Substitutions in a nanobody designed against a peptidase S24/S26A/S26B/S26C domain-containing protein

The target is a peptidase S24/S26A/S26B/S26C domain-containing protein from Alphaproteobacteria.

Target sequence: MSVSPFPSRSWAFEFCCGFPSPADDWIEDAIDVSRLVVTNPAATFLWRASGDCMTPTILDGDYLVCDRSLAPVSGEVVVAVVDGEPTVKRLTYVAGRPALSHDNPRALPFTPDPQSEISIWGVVAWSLRAHRPNR

Starting nanobody, numbered sequentially rather than by an antibody scheme: QVQLVESGGGLVQAGGSLRLSCAASGFTFENSLFRWYRQAPGKEREWVAAILDDESSTYYADSVKGRFTISRDNAKNTVYLQMNSLKPEDTAVYYCNVFVFEPLRLAEQYWGQGTQVTVSA

All structures and effects on binding described here were computed, not measured.

1. The first mutant changed threonine 58 to lysine in the nanobody's CDR2, where the threonine only grazed the target's Glu117. The prediction was essentially unchanged, and the starting design remained the running best. Lys58 made no lasting contact with the target, so a positive charge near a glutamate was not enough to produce a salt bridge.

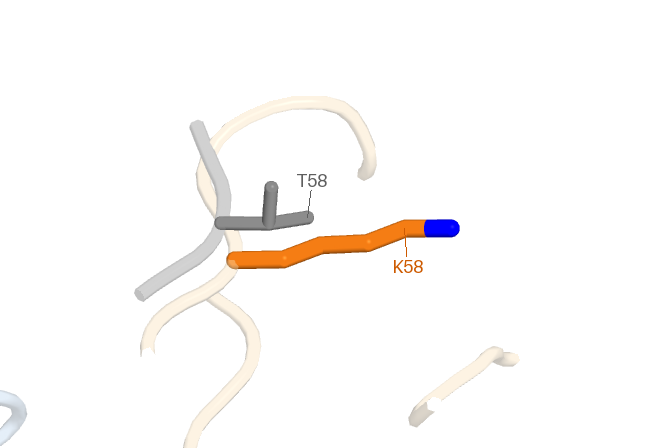
Threonine 58 to lysine, with no target residue near enough to draw; close-ups show the old side chain in gray, the new one in orange and target residues in blue. These views use one predicted model apiece and draw its polar contacts as dashes; only those that persist from model to model count as bonds in the text.

2. Next door, serine 57 to threonine replaced a residue with no consistent target contact. This mutant came out ahead in the prediction and became the running best. Thr57 brushed the target's Ser119. So light a contact explains little, though the added methyl group may have helped steady CDR2.

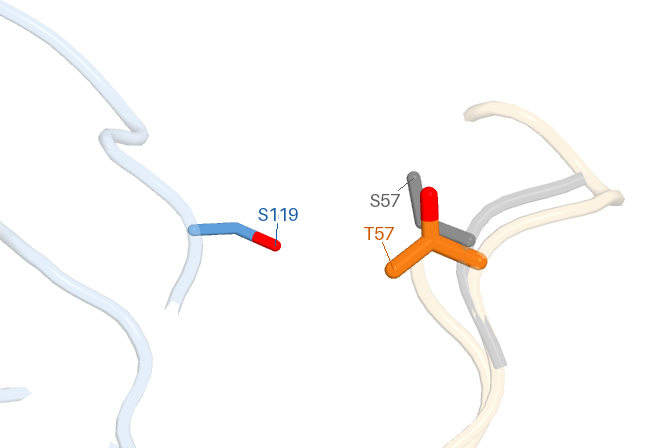
Serine 57 to threonine, with the target's Ser119.

3. Aspartate 53 to asparagine altered the CDR2 residue that formed a salt bridge with the target's Arg68. The modelled interface deteriorated, and the aspartate stayed. Asn53 had no stable contact with the target. Since the two side chains are nearly the same shape, the negative charge was probably what mattered.

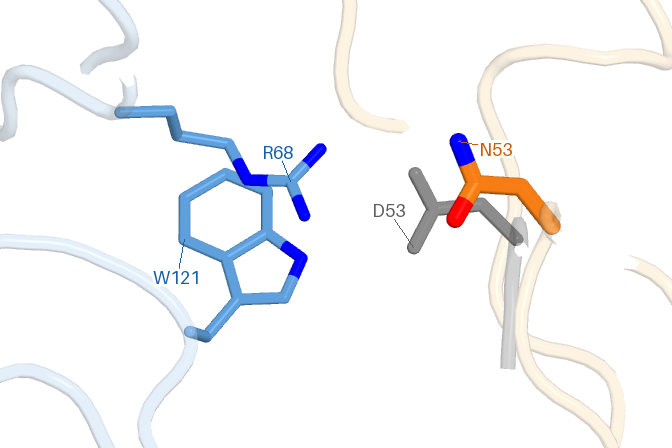
Aspartate 53 to asparagine, with the target's Arg68 and Trp121.

4. In CDR3, phenylalanine 101 to glutamine replaced a ring lying against the target's Phe45 and Trp121. The calculation disfavored the substitution. Gln101 still reached both and also touched the target's Trp47, while the nanobody's Asn31 and Ala50 gained contacts with Phe45 and Gly84, respectively. Even so, a polar amide was probably a poor substitute for a ring among aromatic neighbors.

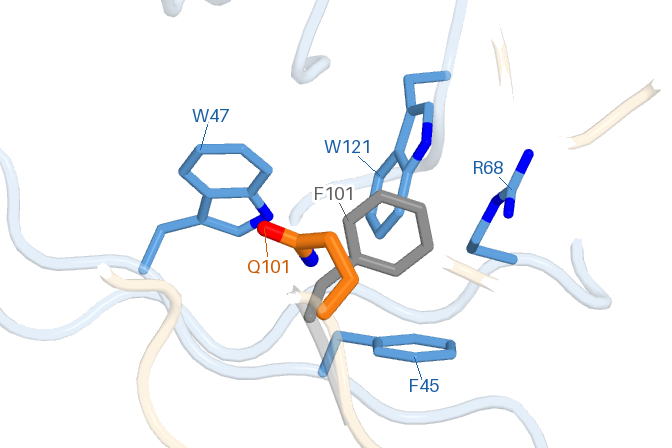
Phenylalanine 101 to glutamine, with the target's Phe45, Trp47, Arg68 and Trp121.

5. Alanine 50 to isoleucine enlarged a CDR2 residue that just reached the target's Gly84. The mutant scored far below the running best. Ile50 pressed against Gly84, and its neighbors rearranged. The nanobody's Trp47 gained contact with Gly84 and its Tyr59 with Ser119, but Tyr59 lost Asp83 and Gly84, and Leu33 lost Pro86. The branched side chain apparently crowded this target loop out of its snug fit.

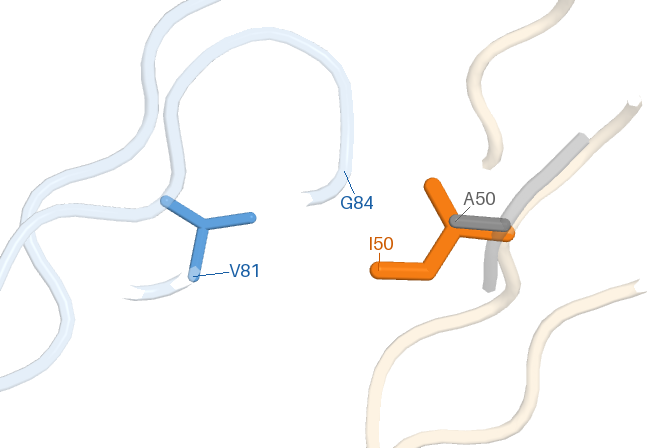
Alanine 50 to isoleucine, with the target's Val81 and Gly84.

6. Phenylalanine 101 to arginine again replaced the ring that met the target's Phe45 and Trp121. It was predicted to impair binding severely. Arg101 touched Phe45, Trp47 and Trp121 of the target, the nanobody's Tyr37 gained a hydrogen bond to Glu85, and Ala50 settled against Gly84. Like glutamine, arginine probably put a polar group where a hydrophobic one fitted better, and its charge may also have been unwelcome near the target's Arg68.

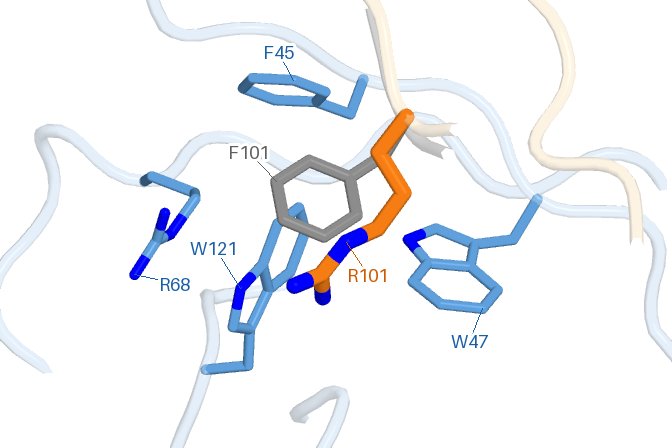
Phenylalanine 101 to arginine, with the target's Phe45, Trp47, Arg68 and Trp121.

7. Phenylalanine 99 to lysine changed a CDR3 residue resting on the target's Trp47 and Pro86. This mutant came out behind in the prediction. Lys99 kept Pro86 and formed a salt bridge with the target's Glu85, and Ala50 again met Gly84, but the contact with the target's Trp47 disappeared. The ion pair seemingly could not repay the lost aromatic packing.

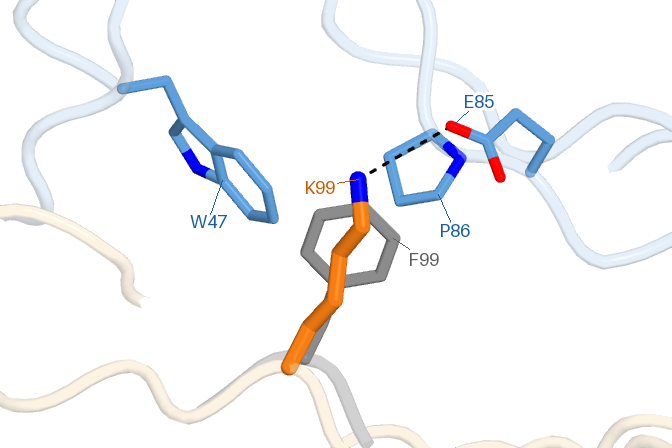
Phenylalanine 99 to lysine, with the target's Trp47, Glu85 and Pro86.

8. Further along CDR3, leucine 106 to tryptophan enlarged a side chain nestled among the target's Leu46, Trp47, Arg48 and Tyr63. It scored below the running best, so the leucine stayed. Trp106 lost Arg48 while keeping the other partners, which suggests that the rigid indole fitted this spot less well than the smaller leucine.

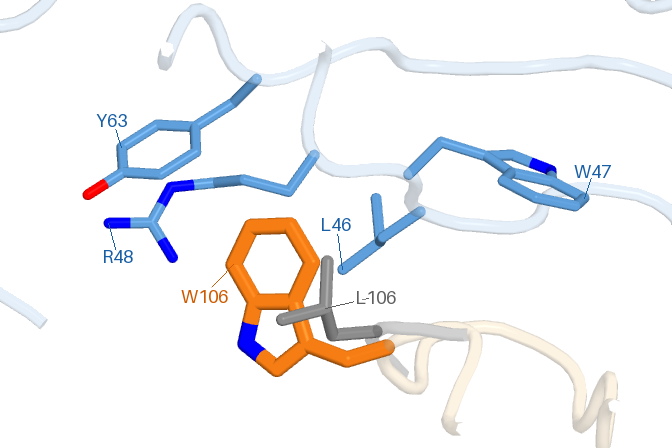
Leucine 106 to tryptophan, with the target's Leu46, Trp47, Arg48 and Tyr63.

9. In CDR1, leucine 33 to proline replaced a residue in contact with the target's Pro86. The calculation strongly disfavored it. The complex could not be modelled with confidence, so no new contacts could be assigned. Proline lacks a backbone NH and restricts the chain's geometry, and it may have distorted the end of CDR1.

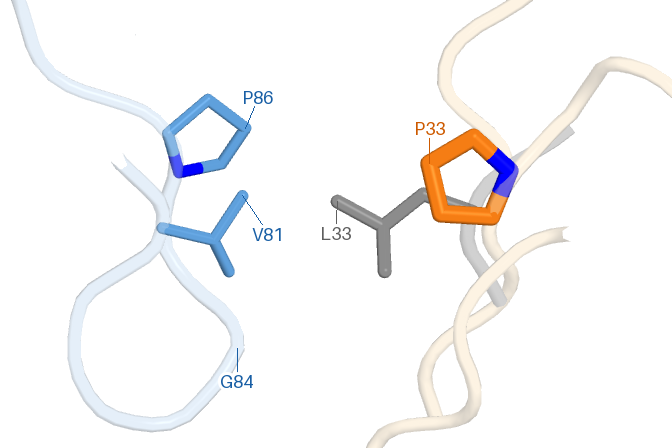
Leucine 33 to proline, with the target's Val81, Gly84 and Pro86.

10. Tyrosine 59 to serine removed a large CDR2 side chain that touched the target's Val81, Asp83, Gly84 and Glu117 and hydrogen-bonded to Ser119. The modelled interface improved, and this mutant became the running best. Ser59 retained only the contact with Glu117. The lost contacts do not explain the gain, although the ring may have been a tight fit beside the target's loop.

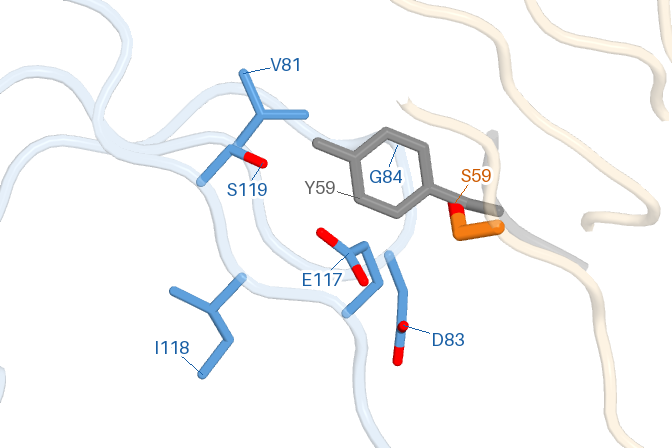
Tyrosine 59 to serine, with the target's Val81, Asp83, Gly84, Glu117, Ile118 and Ser119.

11. Serine 59 to glycine then took away the remaining side chain, which lay against the target's Glu117. The mutant came out behind in the prediction, and serine was kept. Gly59 hardly reached Glu117 and may have made the backbone more flexible. With the tyrosine result, this pointed to a preference for a side chain that was small but present.

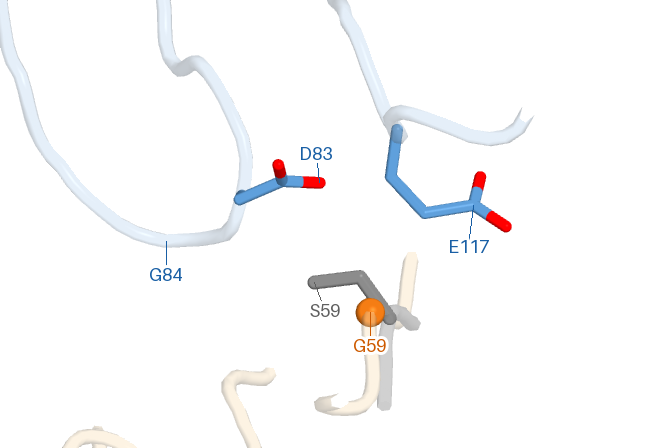
Serine 59 to glycine, with the target's Asp83, Gly84 and Glu117.

12. This mutant combined phenylalanine 99 to tryptophan with phenylalanine 101 to tryptophan. Phe99 had contacted the target's Trp47 and Pro86, and Phe101 its Phe45 and Trp121. The pair was predicted to improve binding, and both were carried into the running best. Each tryptophan kept its predecessor's partners, while the nanobody's Leu33 gained Gly84 and its Leu52 loosened from Val81. The larger rings probably covered the hydrophobic surface more fully, but neither could be credited alone.

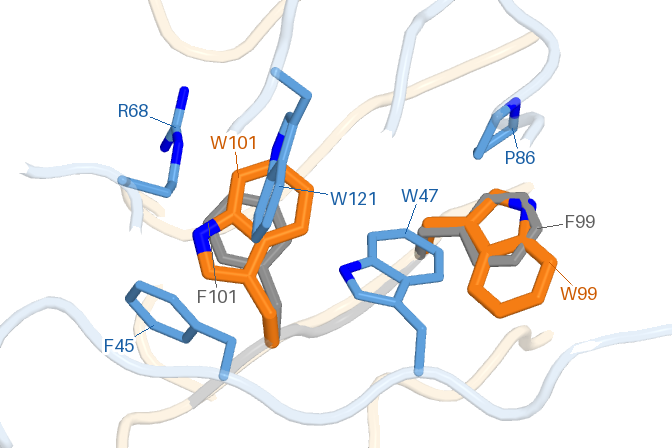
Phenylalanines 99 and 101 to tryptophan, with the target's Phe45, Trp47, Arg68, Pro86 and Trp121.

13. Tryptophan 99 to leucine put an aliphatic side chain in place of the indole lying on the target's Trp47 and Pro86. It scored below the running best. Leu99 touched the same residues and Ser59 picked up the target's Asp83, but the nanobody's Leu33 lost Gly84 and Pro86. Hydrophobicity alone seemed insufficient here, and a broad ring may also have supported the neighboring CDR1 contacts.

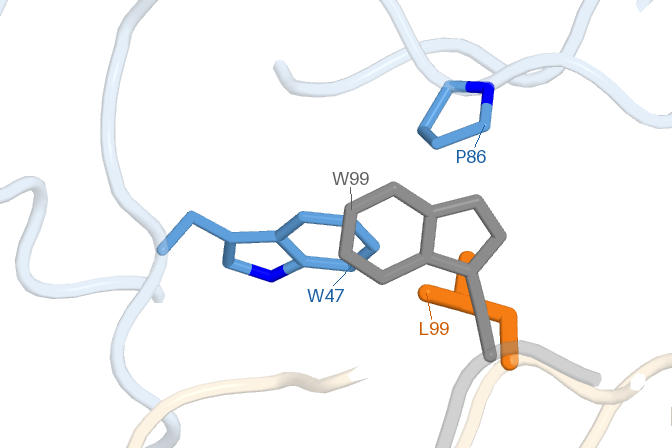
Tryptophan 99 to leucine, with the target's Trp47 and Pro86.

14. Glutamate 102 to leucine changed a CDR3 residue that only skimmed the target's Thr44 and Phe45. The modelled interface deteriorated sharply. Leu102 made the same faint contacts, and Leu33 lost its contact with the target's Gly84. These small differences do not account for so large an effect.

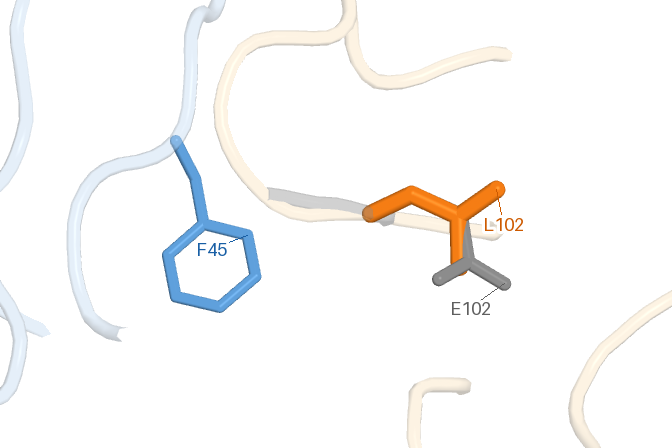
Glutamate 102 to leucine, with the target's Phe45.

15. Leucine 33 to tyrosine was paired with proline 103 to valine. Leu33 had touched the target's Val81, Gly84 and Pro86, and Pro103 its Ala42 and Phe45. The calculation disfavored the combination, and neither substitution was kept. Tyr33 hydrogen-bonded to the Gly84 backbone and kept Val81 but lost Pro86, while Val103 retained the proline's partners. The cause could have been the bulkier residue in CDR1, a less rigid CDR3, or both.

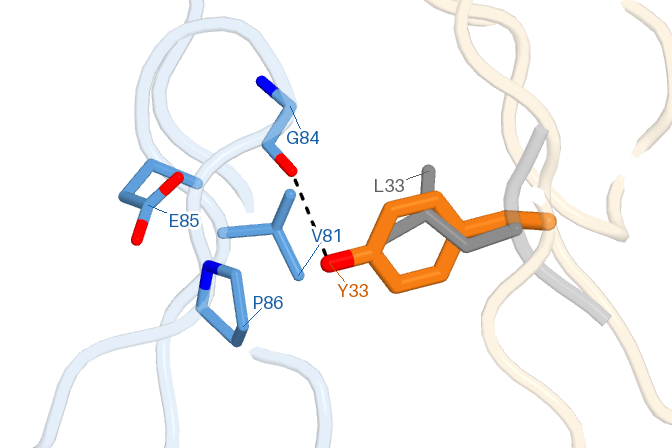
Leucine 33 to tyrosine, with the target's Val81, Gly84, Glu85 and Pro86.

16. Glutamate 102 to serine revisited the residue in marginal contact with the target's Thr44 and Phe45. Binding was predicted to weaken, though less than with leucine. Ser102 barely reached the same residues, and Leu33 again lost Gly84. Since both a hydrophobic and a small polar replacement fell behind, the glutamate may have contributed through its charge or the shape of CDR3, although the contacts did not show how.

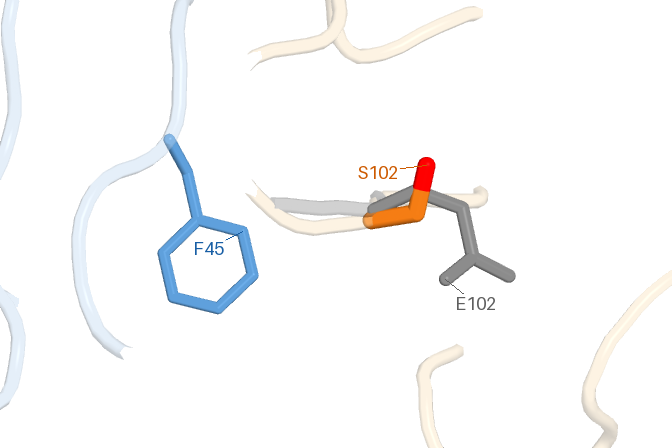
Glutamate 102 to serine, with the target's Phe45.

17. Leucine 52 to serine shortened a CDR2 side chain that by now only brushed the target's Val81 and Ser119. The mutant scored about level with the running best, which stayed as it was. Ser52 made no persistent target contact, and Leu33 lost Gly84. The leucine apparently contributed little at this stage.

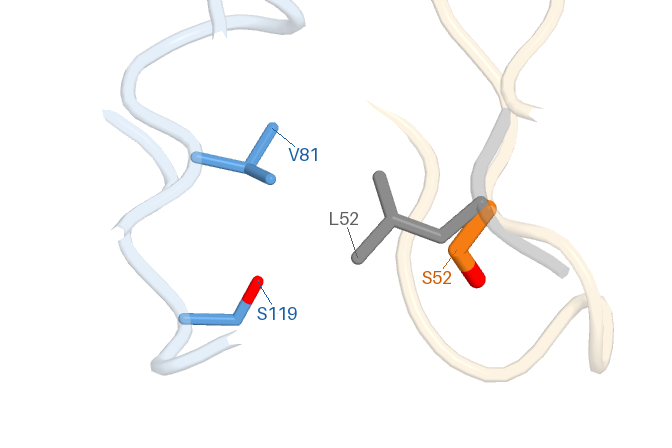
Leucine 52 to serine, with the target's Val81 and Ser119.

18. Leucine 33 to isoleucine came together with aspartate 53 to glutamate. Leu33 had rested on the target's Val81, Gly84 and Pro86, and Asp53 had paired with its Arg68. The prediction hardly moved, and neither was carried forward. Ile33 kept Val81 and Gly84 but lost Pro86, Glu53 preserved the salt bridge, and Ser59 gained the target's Asp83. Both conservative substitutions seemed tolerated, though opposing effects could have cancelled.

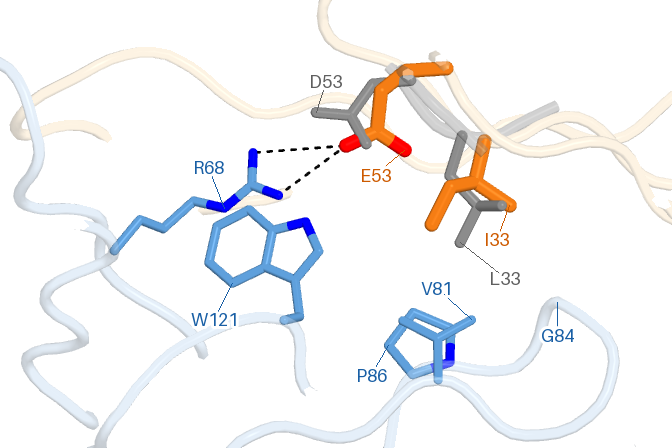
Leucine 33 to isoleucine and aspartate 53 to glutamate, with the target's Arg68, Val81, Gly84, Pro86 and Trp121.

The best design overall was mutant 12, carrying serine 57 to threonine, tyrosine 59 to serine, and phenylalanines 99 and 101 to tryptophan. It came out far ahead of the start in the prediction, with a confidently modelled interface in which Thr57 now lay against the target's Glu117.

Final nanobody: QVQLVESGGGLVQAGGSLRLSCAASGFTFENSLFRWYRQAPGKEREWVAAILDDESTTSYADSVKGRFTISRDNAKNTVYLQMNSLKPEDTAVYYCNVWVWEPLRLAEQYWGQGTQVTVSA

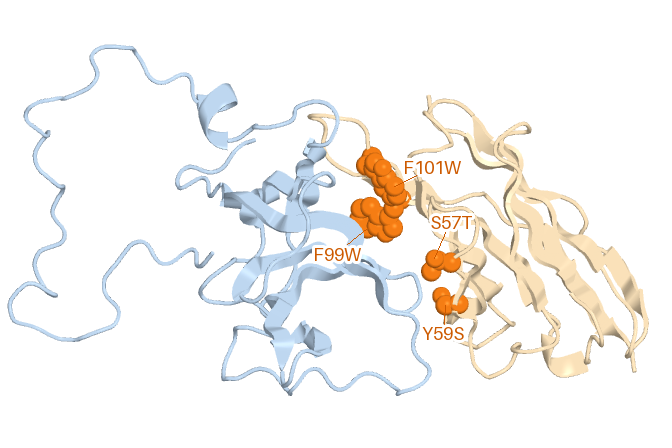
The final complex, with the target in pale blue, the nanobody in pale orange and the side chains that differ from the start as orange spheres.

Against this target, the predictions favored large aromatic side chains at nanobody positions 99 and 101, covering the target's Trp47 and Pro86 and its Phe45 and Trp121, respectively. The rest of CDR3 ran along a target strand, with backbone hydrogen bonds from Leu104 to the target's Thr44 and from Arg105 and Ala107 to its Leu46. On that stretch, leucine suited position 106 better than tryptophan.

The calculation also favored a negative charge at nanobody position 53 opposite the target's Arg68, glutamate at 102, threonine at 57 and serine at 59. Around the target's Val81 to Pro86, the best models had a medium aliphatic residue at nanobody position 33 and alanine at 50. The nanobody's Arg35, never varied, paired there with Glu85 and the Gly84 backbone. Positions 52 and 58 appeared more forgiving.

The predictions argued against polar or charged residues at 99 and 101, extra bulk at 50, proline at 33, glycine at 59, and removing the acid at 53 or 102. New contacts did not by themselves make a better design when they came at the cost of aromatic packing or crowded the target's Gly84 loop.